The target was signal peptidase I from Mesomycoplasma conjunctivae.

Target sequence: MSPTLQDKQILLAQKNIGNIKRNDIVIFDFNNQVFIKRVVALPRDLVQIDAEGKIFINNLFFKQSNNSFFFNSSWVIPDKSFFALGDNLDQSLDSRQLGTFLLKTIRLKIER

Starting antibody Fv, numbered sequentially along each chain: VH: QVQLVQSGAEVKKPGSSVKVSCKASGYTFNTNSVHWVRQAPGQGLEWMGWIMRVNGRIQYNEKFKGRVTITADKSTSTAYMELSSLRSEDTAVYYCARFDLGEIYWGQGTTVTVSS VL: DIQMTQSPSSLSASVGDRVTITCKASQNIGEGLAWYQQKPGKAPKSLISSASYRLSGVPSRFSGSGSGTDFTLTISSLQPEDFATYFCQQYEDEPFTFGQGTKVEIK

Folding the sequences together gives this model.
């Protein structure tokens, strides 16, 4: 199957999953790699990390991170984008380092 | 610590409007969110909507669609909730609650009585 | 709308008792649940957010647990100041609905 046909099939799946919600686990492309991460914020959401590594989504506690490299950080998520975290915060390369990802890059979502 | 002071009690006639204020003292509130919750006499709590001005997000409970307007004034650290077309079932205590980095602070409540 | 159902609607207990209040959501809300205490004529006081995160200044006898649809607030040793009405609230999806409340009364 040609890469162009697979890209169209992935795009159709992304269109069918345009109802991405907070806490969905998604499979998406970034820098020619496939990522699997949890969506923690969507357009117009606020993500904050305080000086102690506590992560807040819209001012509500989400999770404690032991990695202090990102303390006192905040993001307002732009349109057509999402903020994603790995479930193991201390070993995950995710939006904390890479910034927001584009919703259009999502291939699939994984139901709990 | 942080205090939220709400405007005083109001008695209103059916069909009129009420605007309740909620001022944060001794603190700026540009990154927090403010929720509005009401409680009719002897009843439970009912969420009305919220505002987070810094990210441009304002959301209302559909139950109040078209009747509720939530705003904020950053220069005075004050949030407002206006409820129009008042009915007797809108008689309640109206609370503001400020959410800031996982902490939740409540105003003292504003009693609104709607009677003919 | 997500419905929140608390159990029991009221209970009688003595000082020193362990009290358990449950809250059930009509659909999966993950850990997006808060617990509040309210005394007559007073504003609610926040106890727990994110199902189990105890807020600043809340005594350690209060604890929360659960995820998905079933949640519990536990008071490990009831004190005189704990006689109040307790509410849960989901904040997973708007409108952020409350349970109907559980009144804890002195026996």
């Amino acid at each position: 199957m040609s890469p162009t046909l697979q890209d169209k099939q992935i795009l159709l799946a992304q269109k069918n999953i345009g109802n991405i919600k907070r806490n969905d686990i998604v499979i998406f492309d970034f820098n020619n790699q496939v990522f699997i991460k949890r969506v923690v914020a969507l357009p117009r959401d606020l993500v904050q990390i305080d000086a102690e590594g506590k992560i807040f989504i819209n001012n509500l506690f989400f999770k404690q991170s032991n990695n202090s490299f990102f303390f006192n950080s905040s993001w307002v998520i732009p349109d057509k984008s999402f903020f994603a975290l790995g479930d193991n915060l201390d070993q995950s390369l995710d939006s904390r380092q890479l910034g927001t990802f584009l919703l259009k890059t999502i291939r699939l979502k994984i139901e709990r | 610590q942080v205090q939220l002071v709400q405007s005083g009690a109001e008695v209103k006639k059916p069909g009129s409007s009420v605007k309740v204020s909620c001022k944060a003292s001794g603190y700026t509130f540009n990154t927090n969110s403010v929720h509005w919750v009401r409680q009719a006499p002897g009843q439970g709590l009912e969420w009305m909507g919220w505002i987070m001005r810094v990210n441009g997000r304002i959301q209302y409970n559909e139950k109040f669609k078209g009747r509720v307007t939530i705003t904020a004034d950053k220069s005075t650290s004050t949030a407002y909730m206006e409820l129009s077309s008042l009915r007797s079932e809108d008689t309640a205590v109206y609370y503001c609650a400020r959410f800031d980095l996982g902490e939740i602070y409540w105003g003292q409540g504003t009693t609104v009585t709607v009677s003919s | 709308d997500i419905q929140m159902t608390q159990s029991p609607s009221s209970l009688s207990a003595s000082v020193g008792d362990r009290v358990t209040i449950t809250c059930k959501a009509s659909q999966n809300i993950g850990e997006g649940l808060a617990w509040y205490q309210q005394k007559p004529g007073k504003a609610p006081k926040s106890l727990i957010s994110s199902a189990s995160y105890r807020l600043s200044g809340v005594p350690s006898r209060f604890s929360g647990s659960g995820s998905g649809t079933d949640f519990t607030l536990t008071i490990s040793s009831l004190q005189p100041e704990d006689f109040a009405t307790y509410f849960c609230q989901q904040y997973e999806d708007e409108p952020f609905t409350f349970g109907q409340g559980t009144k804890v009364e002195i026996k």

All structures and binding outcomes here were computed, and none was tested by experiment.

The first design, heavy-chain Asn55→Asp + Gly56→Asp + Ile58→Leu + Gly102→Pro, was predicted to destabilize the complex greatly. In the starting antibody, which served as the reference, Asn55 hydrogen-bonded to the backbone of target Arg44, and Gly102 made a backbone-to-backbone hydrogen bond with target Asn59. The mutant could not be placed reliably on the target. Proline lacks a backbone NH, and the aspartates added negative charge near target Asp45, so either change might have hurt.

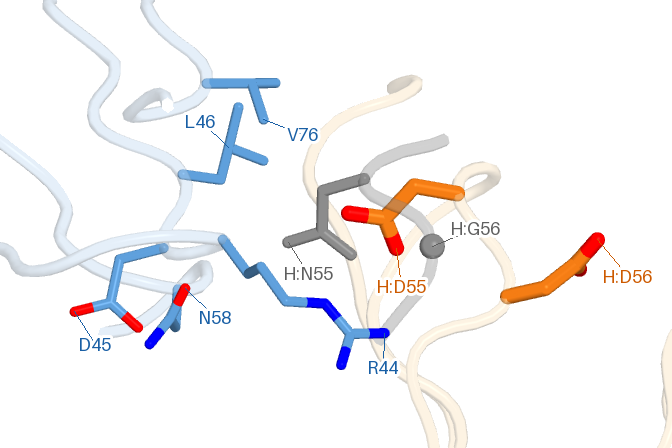
Heavy-chain Asn55→Asp + Gly56→Asp laid onto the reference pose near target Arg44, Asp45 and Val76, with old side chains gray, new ones orange and target residues blue. Throughout, dashed lines are the polar contacts of just the one model drawn; some don't hold up in repeat predictions, and the text doesn't count them.

With light-chain Ser49→Ile + Tyr53→Pro, predicted affinity fell sharply. Tyr53, in CDR-L2, had packed against target Phe61, which the framework residue Ser49 only grazed. No dependable binding arrangement emerged. Proline may have removed useful aromatic packing and bent the loop, although crowding by the isoleucine was also possible.

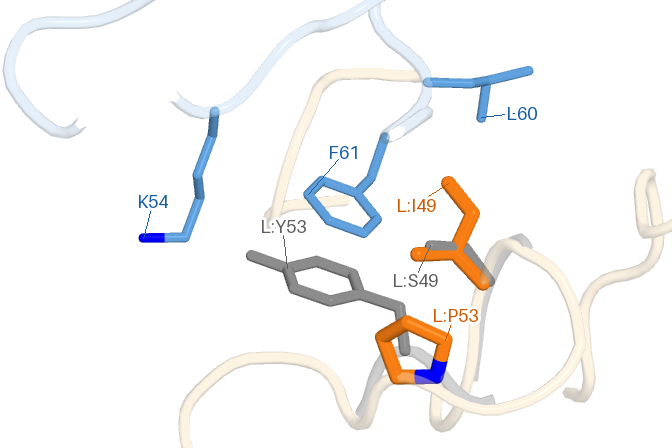
Light-chain Ser49→Ile + Tyr53→Pro laid onto the reference pose beside target Lys54, Leu60 and Phe61.

Heavy-chain Asp100→Asn left predicted affinity about the same. Both versions of this CDR-H3 residue merely brushed target Asn59, suggesting that its charge mattered little. Elsewhere, light-chain Tyr91 replaced light-chain Ser50 as the hydrogen-bond partner of the target Phe61 backbone, and light-chain Glu94 gained a salt bridge with target Arg22. The reference was unchanged.

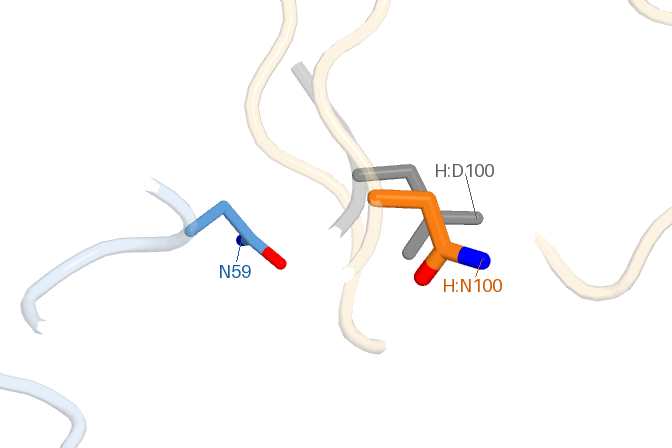
Heavy-chain Asp100→Asn next to target Asn59.

Light-chain Tyr91→His was expected to enhance affinity greatly. The old and new rings both packed against target Leu60 from CDR-L3, so the contacts did not explain the gain. The smaller histidine may simply have fitted that space more comfortably. This design became the reference.

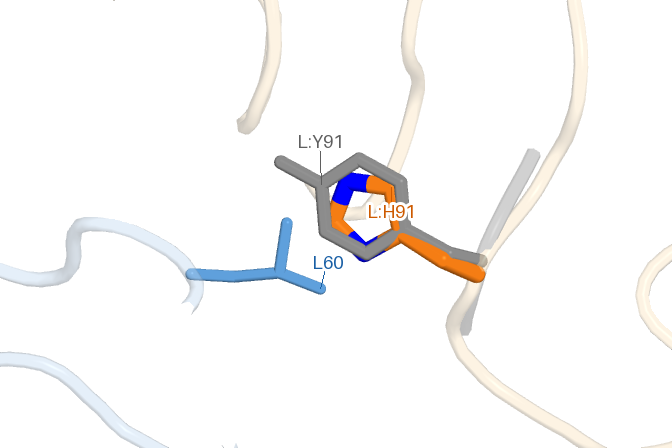
Light-chain Tyr91→His beside target Leu60.

Predicted affinity rose with heavy-chain Phe99→Tyr + light-chain Glu94→Tyr. Tyr99, in CDR-H3, kept the phenylalanine's packing on target Leu60 and also lay against target Asn59, a polar neighbour that might suit a ring bearing a hydroxyl. Light-chain position 94 had no consistent target contact before or after. Heavy-chain Arg57 also ceased to sit near the like charge of target Arg22. Neither mutation could be credited alone, and both were carried forward.

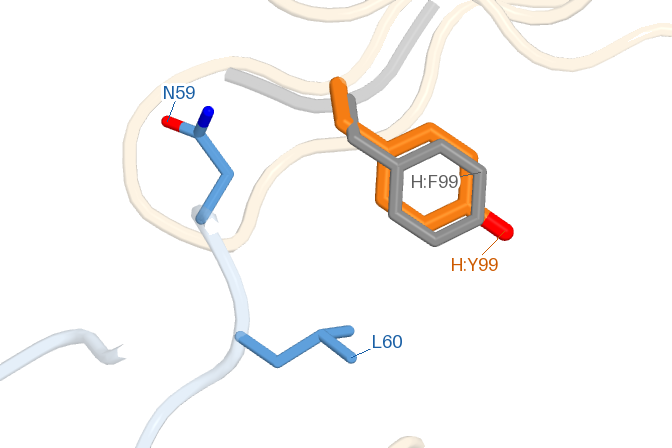
Heavy-chain Phe99→Tyr with target Asn59 and Leu60.

Heavy-chain Thr28→Ile + Arg57→Tyr, together with light-chain Gly30→Tyr + Glu92→Tyr, was predicted to stabilize the complex. Heavy-chain Tyr57 kept the packing on target Arg44 but gave up the arginine's hydrogen bond to that residue's backbone and its salt bridge with target Asp45. Heavy-chain position 28 remained without a lasting contact.

On the light chain, Tyr30 packed against target Asn23, which glycine had not reached. Tyr92 hydrogen-bonded to the backbone of target Arg22, which glutamate had only skimmed, and neighbouring Asp93 gained a salt bridge with target Lys21. Heavy-chain Tyr99 traded its packing on target Asn59 for a backbone hydrogen bond. The wider light-chain footprint may have outweighed the losses, though no mutation was isolated. All four entered the reference.

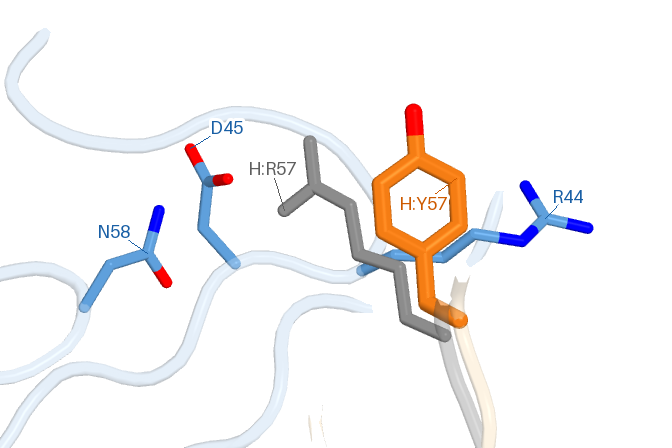
Heavy-chain Arg57→Tyr near target Arg44, Asp45 and Asn58.

Heavy-chain Gly102→Asn made the antibody much less likely to bind, by the model. The new side chain packed on target Phe56, but the glycine's backbone hydrogen bond with target Asn59 disappeared, as did those from heavy-chain Tyr99 and Leu101. New hydrogen bonds from heavy-chain Ser33 to Asn59 apparently could not compensate. Glycine, being small and flexible, probably allowed the CDR-H3 backbone to approach this target loop closely.

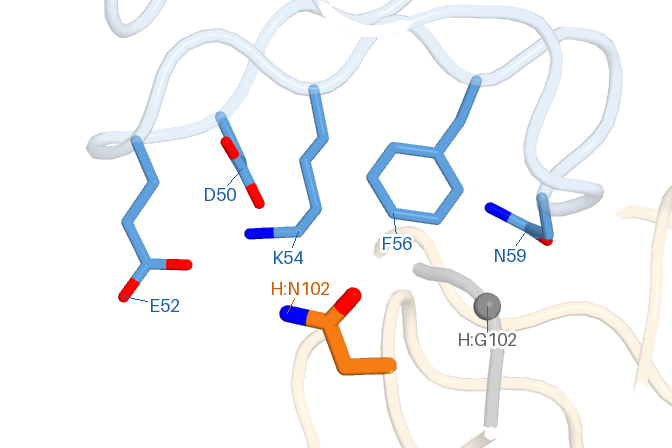
Heavy-chain Gly102→Asn among target Lys54, Phe56 and Asn59.

Predicted affinity decreased steeply for heavy-chain Asn32→Gln + light-chain Tyr30→Val + Tyr92→Phe + Asp93→His. Heavy-chain position 32 stayed in marginal contact with target Asn59, and light-chain Val30 still packed on target Asn23. However, Phe92, lacking the hydroxyl, lost the hydrogen bond to the target Arg22 backbone, and His93 lost the salt bridge with target Lys21. These polar losses were a plausible cause, since a basic loop offers good partners for hydroxyls and carboxylates.

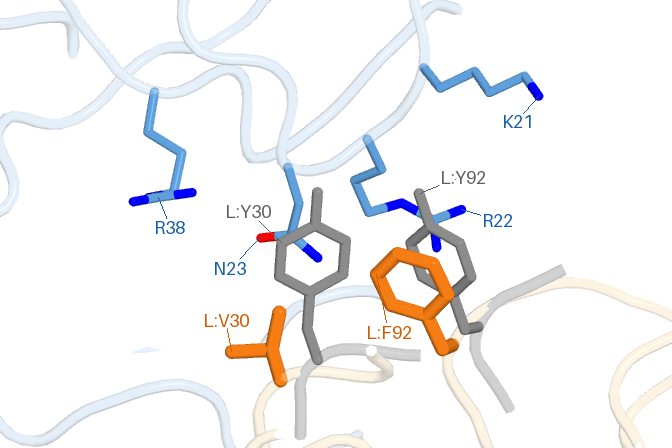
Light-chain Tyr30→Val + Tyr92→Phe near target Lys21, Arg22 and Asn23.

Light-chain Ser50→Asp was expected to reduce affinity substantially. Aspartate still packed on target Phe61 but lost the serine's hydrogen bond to its backbone, while heavy-chain Leu101 lost its bond to target Asn59. A few contacts appeared elsewhere, including packing of light-chain Tyr92 on target Arg22. Because the Ser50 bond had vanished without penalty in the Asp100→Asn design, where another residue replaced it, the cost here may have come from leaving it unreplaced or from putting a charge against a hydrophobic ring.

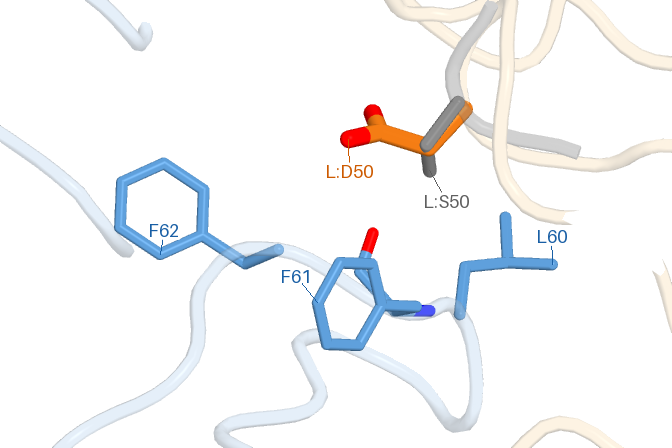
Light-chain Ser50→Asp beside target Leu60, Phe61 and Phe62.

For heavy-chain Gly102→Leu, predicted affinity dropped far below that of the reference. Leucine packed against target Lys54 and Phe56, but the backbone hydrogen bond with target Asn59 was lost and the antibody shifted on the target. Heavy-chain His35 and Trp50 gained contacts, while heavy-chain Thr31 and Asn55 lost bonds to target Asn59 and Arg44, respectively. A polar and a hydrophobic side chain had now fared alike, pointing to a lack of room at position 102.

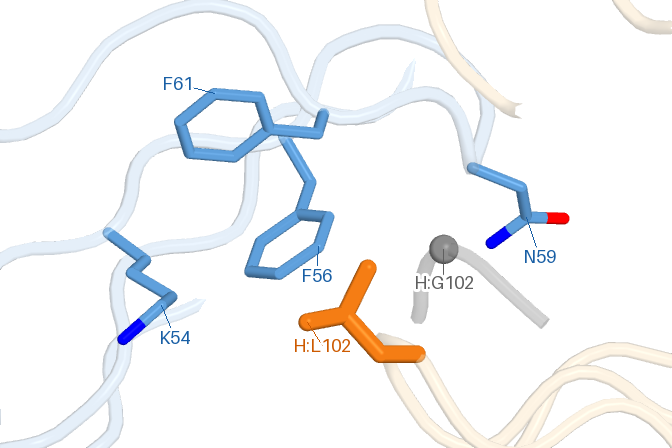
Heavy-chain Gly102→Leu among target Lys54, Phe56, Asn59 and Phe61.

Heavy-chain Asn55→Glu was predicted to destabilize the complex. Asparagine had hydrogen-bonded from CDR-H2 to the backbone of target Arg44, whereas glutamate found no stable partner, even with that arginine nearby. Heavy-chain Met52 also lost its packing on target Leu46. The position seemed to suit a short, neutral amide, which can donate a hydrogen bond as a carboxylate cannot.

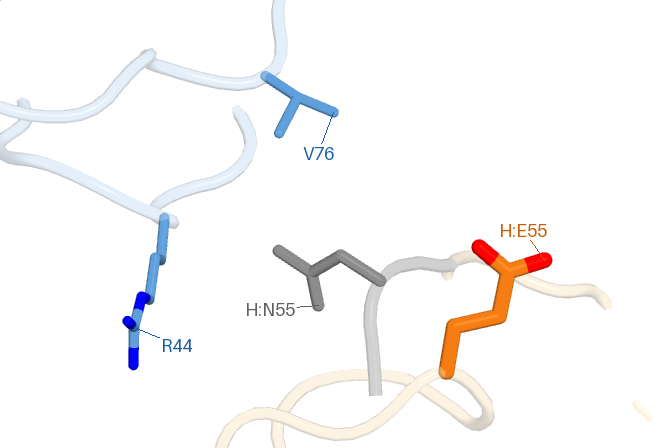
Heavy-chain Asn55→Glu near target Arg44 and Val76.

Predicted affinity was essentially unchanged by heavy-chain Asn32→Ser. Either residue made only glancing contact with target Asn59, and neighbouring heavy-chain Thr31 added some packing on target Gln48. This CDR-H1 side chain appeared to contribute little, and the mutation was not kept.

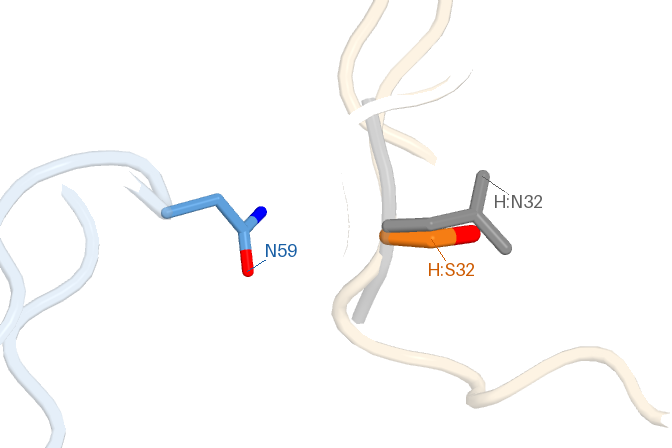
Heavy-chain Asn32→Ser next to target Asn59.

Combining heavy-chain Thr31→Ser + Asp100→Pro with light-chain Tyr30→Gly + Ser49→Ile made binding far less likely, by the model. In the reference, Thr31 packed on target Leu46 and hydrogen-bonded to target Gln48 and, through the backbone, to target Asn59. Tyr30 lay against target Asn23, while Asp100 and Ser49 were peripheral. The mutant had no trustworthy placement. Trimming contact residues or stiffening CDR-H3 could have been responsible, as could Ser49→Ile, which was also present in the second design.

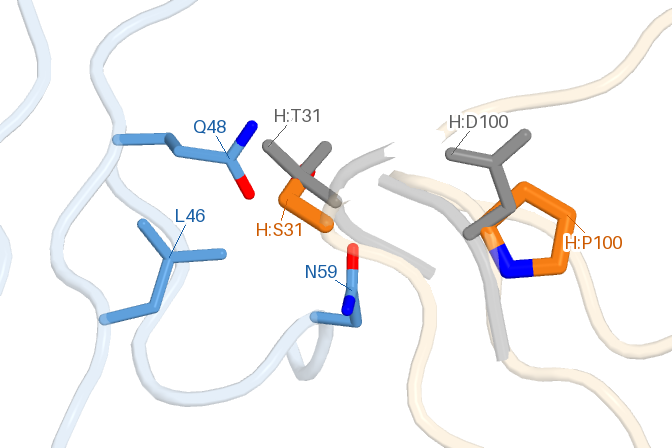
Heavy-chain Thr31→Ser + Asp100→Pro laid onto the reference pose near target Leu46, Gln48 and Asn59.

A large decrease in predicted affinity followed heavy-chain Thr31→Ser + Ser33→Ile + Tyr99→Ser + Gly102→Asp. Ser31 held none of the threonine's contacts, and Ser99 touched and hydrogen-bonded to target Asn59 but no longer covered target Leu60. Asp102 lost the backbone bond with Asn59 and scarcely reached target Phe56. Ile33 gained packing on target Asn58 as heavy-chain Trp50 lost it. The result agreed with the other replacements of Gly102, although the smaller residues at 31 and 99 may also have contributed.

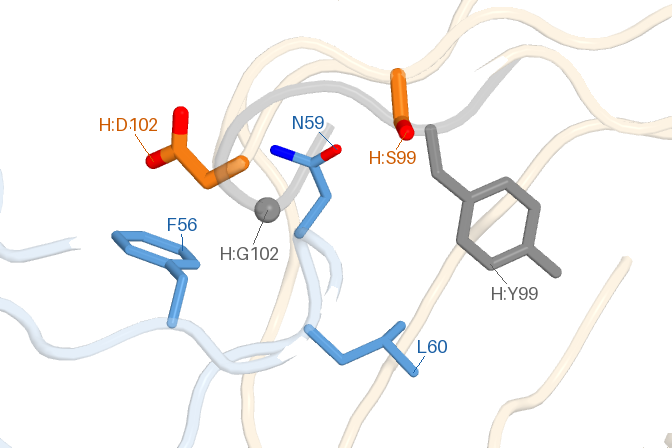
Heavy-chain Tyr99→Ser + Gly102→Asp with target Phe56, Asn59 and Leu60.

Heavy-chain Tyr57→Lys + Leu101→Asp was expected to reduce affinity severely. Tyr57 had rested on target Arg44, while Leu101 had packed on target Gln48 and Phe56 and made a backbone hydrogen bond with target Asn59. The model could not settle on a complex. Aspartate seemed a poor substitute against the phenylalanine ring. Lysine might have been repelled by Arg44, but arginine had been accommodated at position 57 earlier, making that explanation less persuasive.

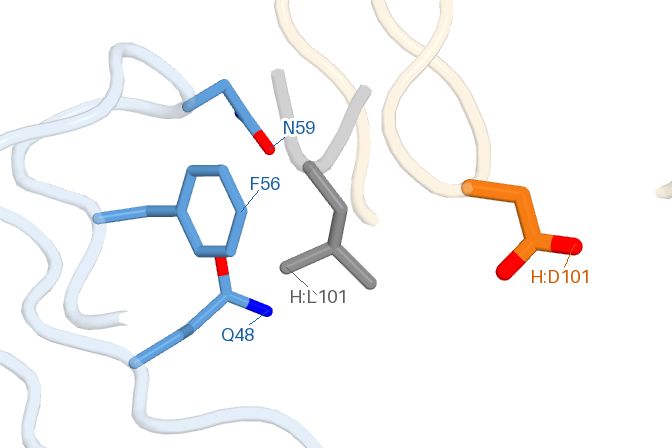
Heavy-chain Leu101→Asp laid onto the reference pose beside target Gln48, Phe56 and Asn59.

With heavy-chain Tyr57→Ala + Leu101→Ile, predicted affinity decreased. Alanine still contacted target Arg44, and isoleucine still packed on target Gln48 and Phe56. Yet the backbone hydrogen bonds from heavy-chain positions 99, 101 and 102 to target Asn59 were lost, while heavy-chain Ser33 bonded to it instead. Isoleucine branches close to the backbone and may have distorted CDR-H3, though the loss of the tyrosine ring could also have mattered.

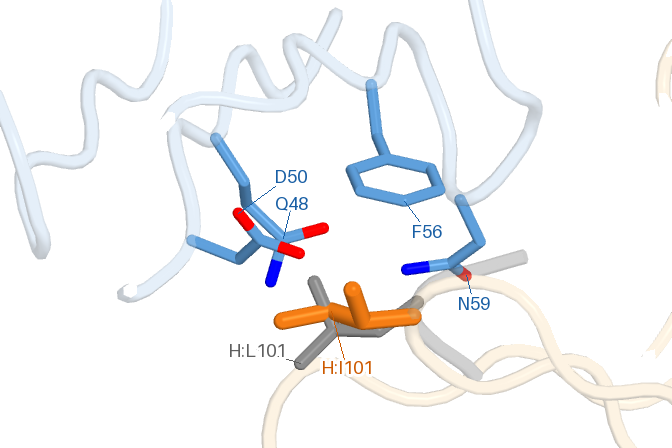
Heavy-chain Leu101→Ile among target Gln48, Phe56 and Asn59.

The best design overall was therefore the sixth, carrying heavy-chain Thr28→Ile + Arg57→Tyr + Phe99→Tyr and light-chain Gly30→Tyr + Tyr91→His + Glu92→Tyr + Glu94→Tyr. Its interface was modelled with confidence, and its predicted affinity was far above that of the starting antibody.

Final sequence: VH: QVQLVQSGAEVKKPGSSVKVSCKASGYIFNTNSVHWVRQAPGQGLEWMGWIMRVNGYIQYNEKFKGRVTITADKSTSTAYMELSSLRSEDTAVYYCARYDLGEIYWGQGTTVTVSS VL: DIQMTQSPSSLSASVGDRVTITCKASQNIYEGLAWYQQKPGKAPKSLISSASYRLSGVPSRFSGSGSGTDFTLTISSLQPEDFATYFCQQHYDYPFTFGQGTKVEIK

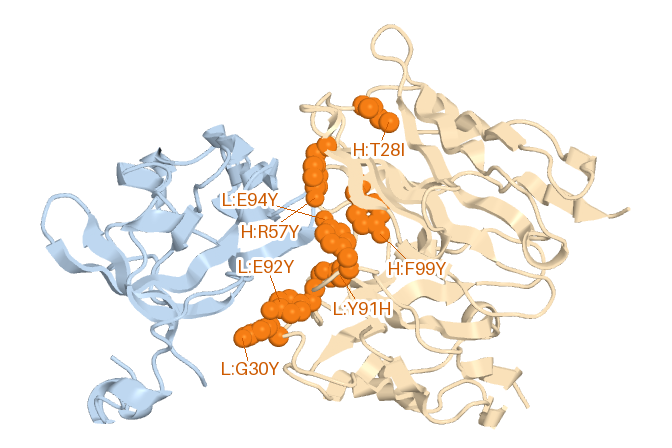
The whole final complex, with the target pale blue, the antibody pale orange and side chains that differ from the start as orange spheres.

The predictions favored a binder that held target Asn59 through backbone hydrogen bonds from heavy-chain Thr31, Tyr99, Leu101 and Gly102, with glycine strongly preferred at 102. On the adjoining target strands, they favored uncharged packing partners: heavy-chain Leu101 on Phe56, heavy-chain Tyr99 and light-chain His91 on Leu60, and light-chain Ser50 and Tyr53 on Phe61. Histidine at light-chain 91 was the only improvement traced to a single mutation.

Toward the edges, the preferred design had an amide at heavy-chain 55 for the backbone of target Arg44 and a tyrosine at heavy-chain 57 lying against it, with heavy-chain Trp50 and Met52 covering target Asn58 and Leu46. Light-chain Tyr30, Tyr92 and Asp93 supplied a ring, a hydrogen bond and a negative charge for target Asn23, Arg22 and Lys21, respectively, although their support came from combined mutations.

The predictions argued against side chains at heavy-chain 102 and acidic residues at light-chain 50 or heavy-chain 55. Less directly, they disfavored an acid at heavy-chain 101, prolines in the contacting loops and isoleucine at light-chain 49. Extra side-chain packing did not appear to make up for losing the CDR-H3 backbone bonds to target Asn59.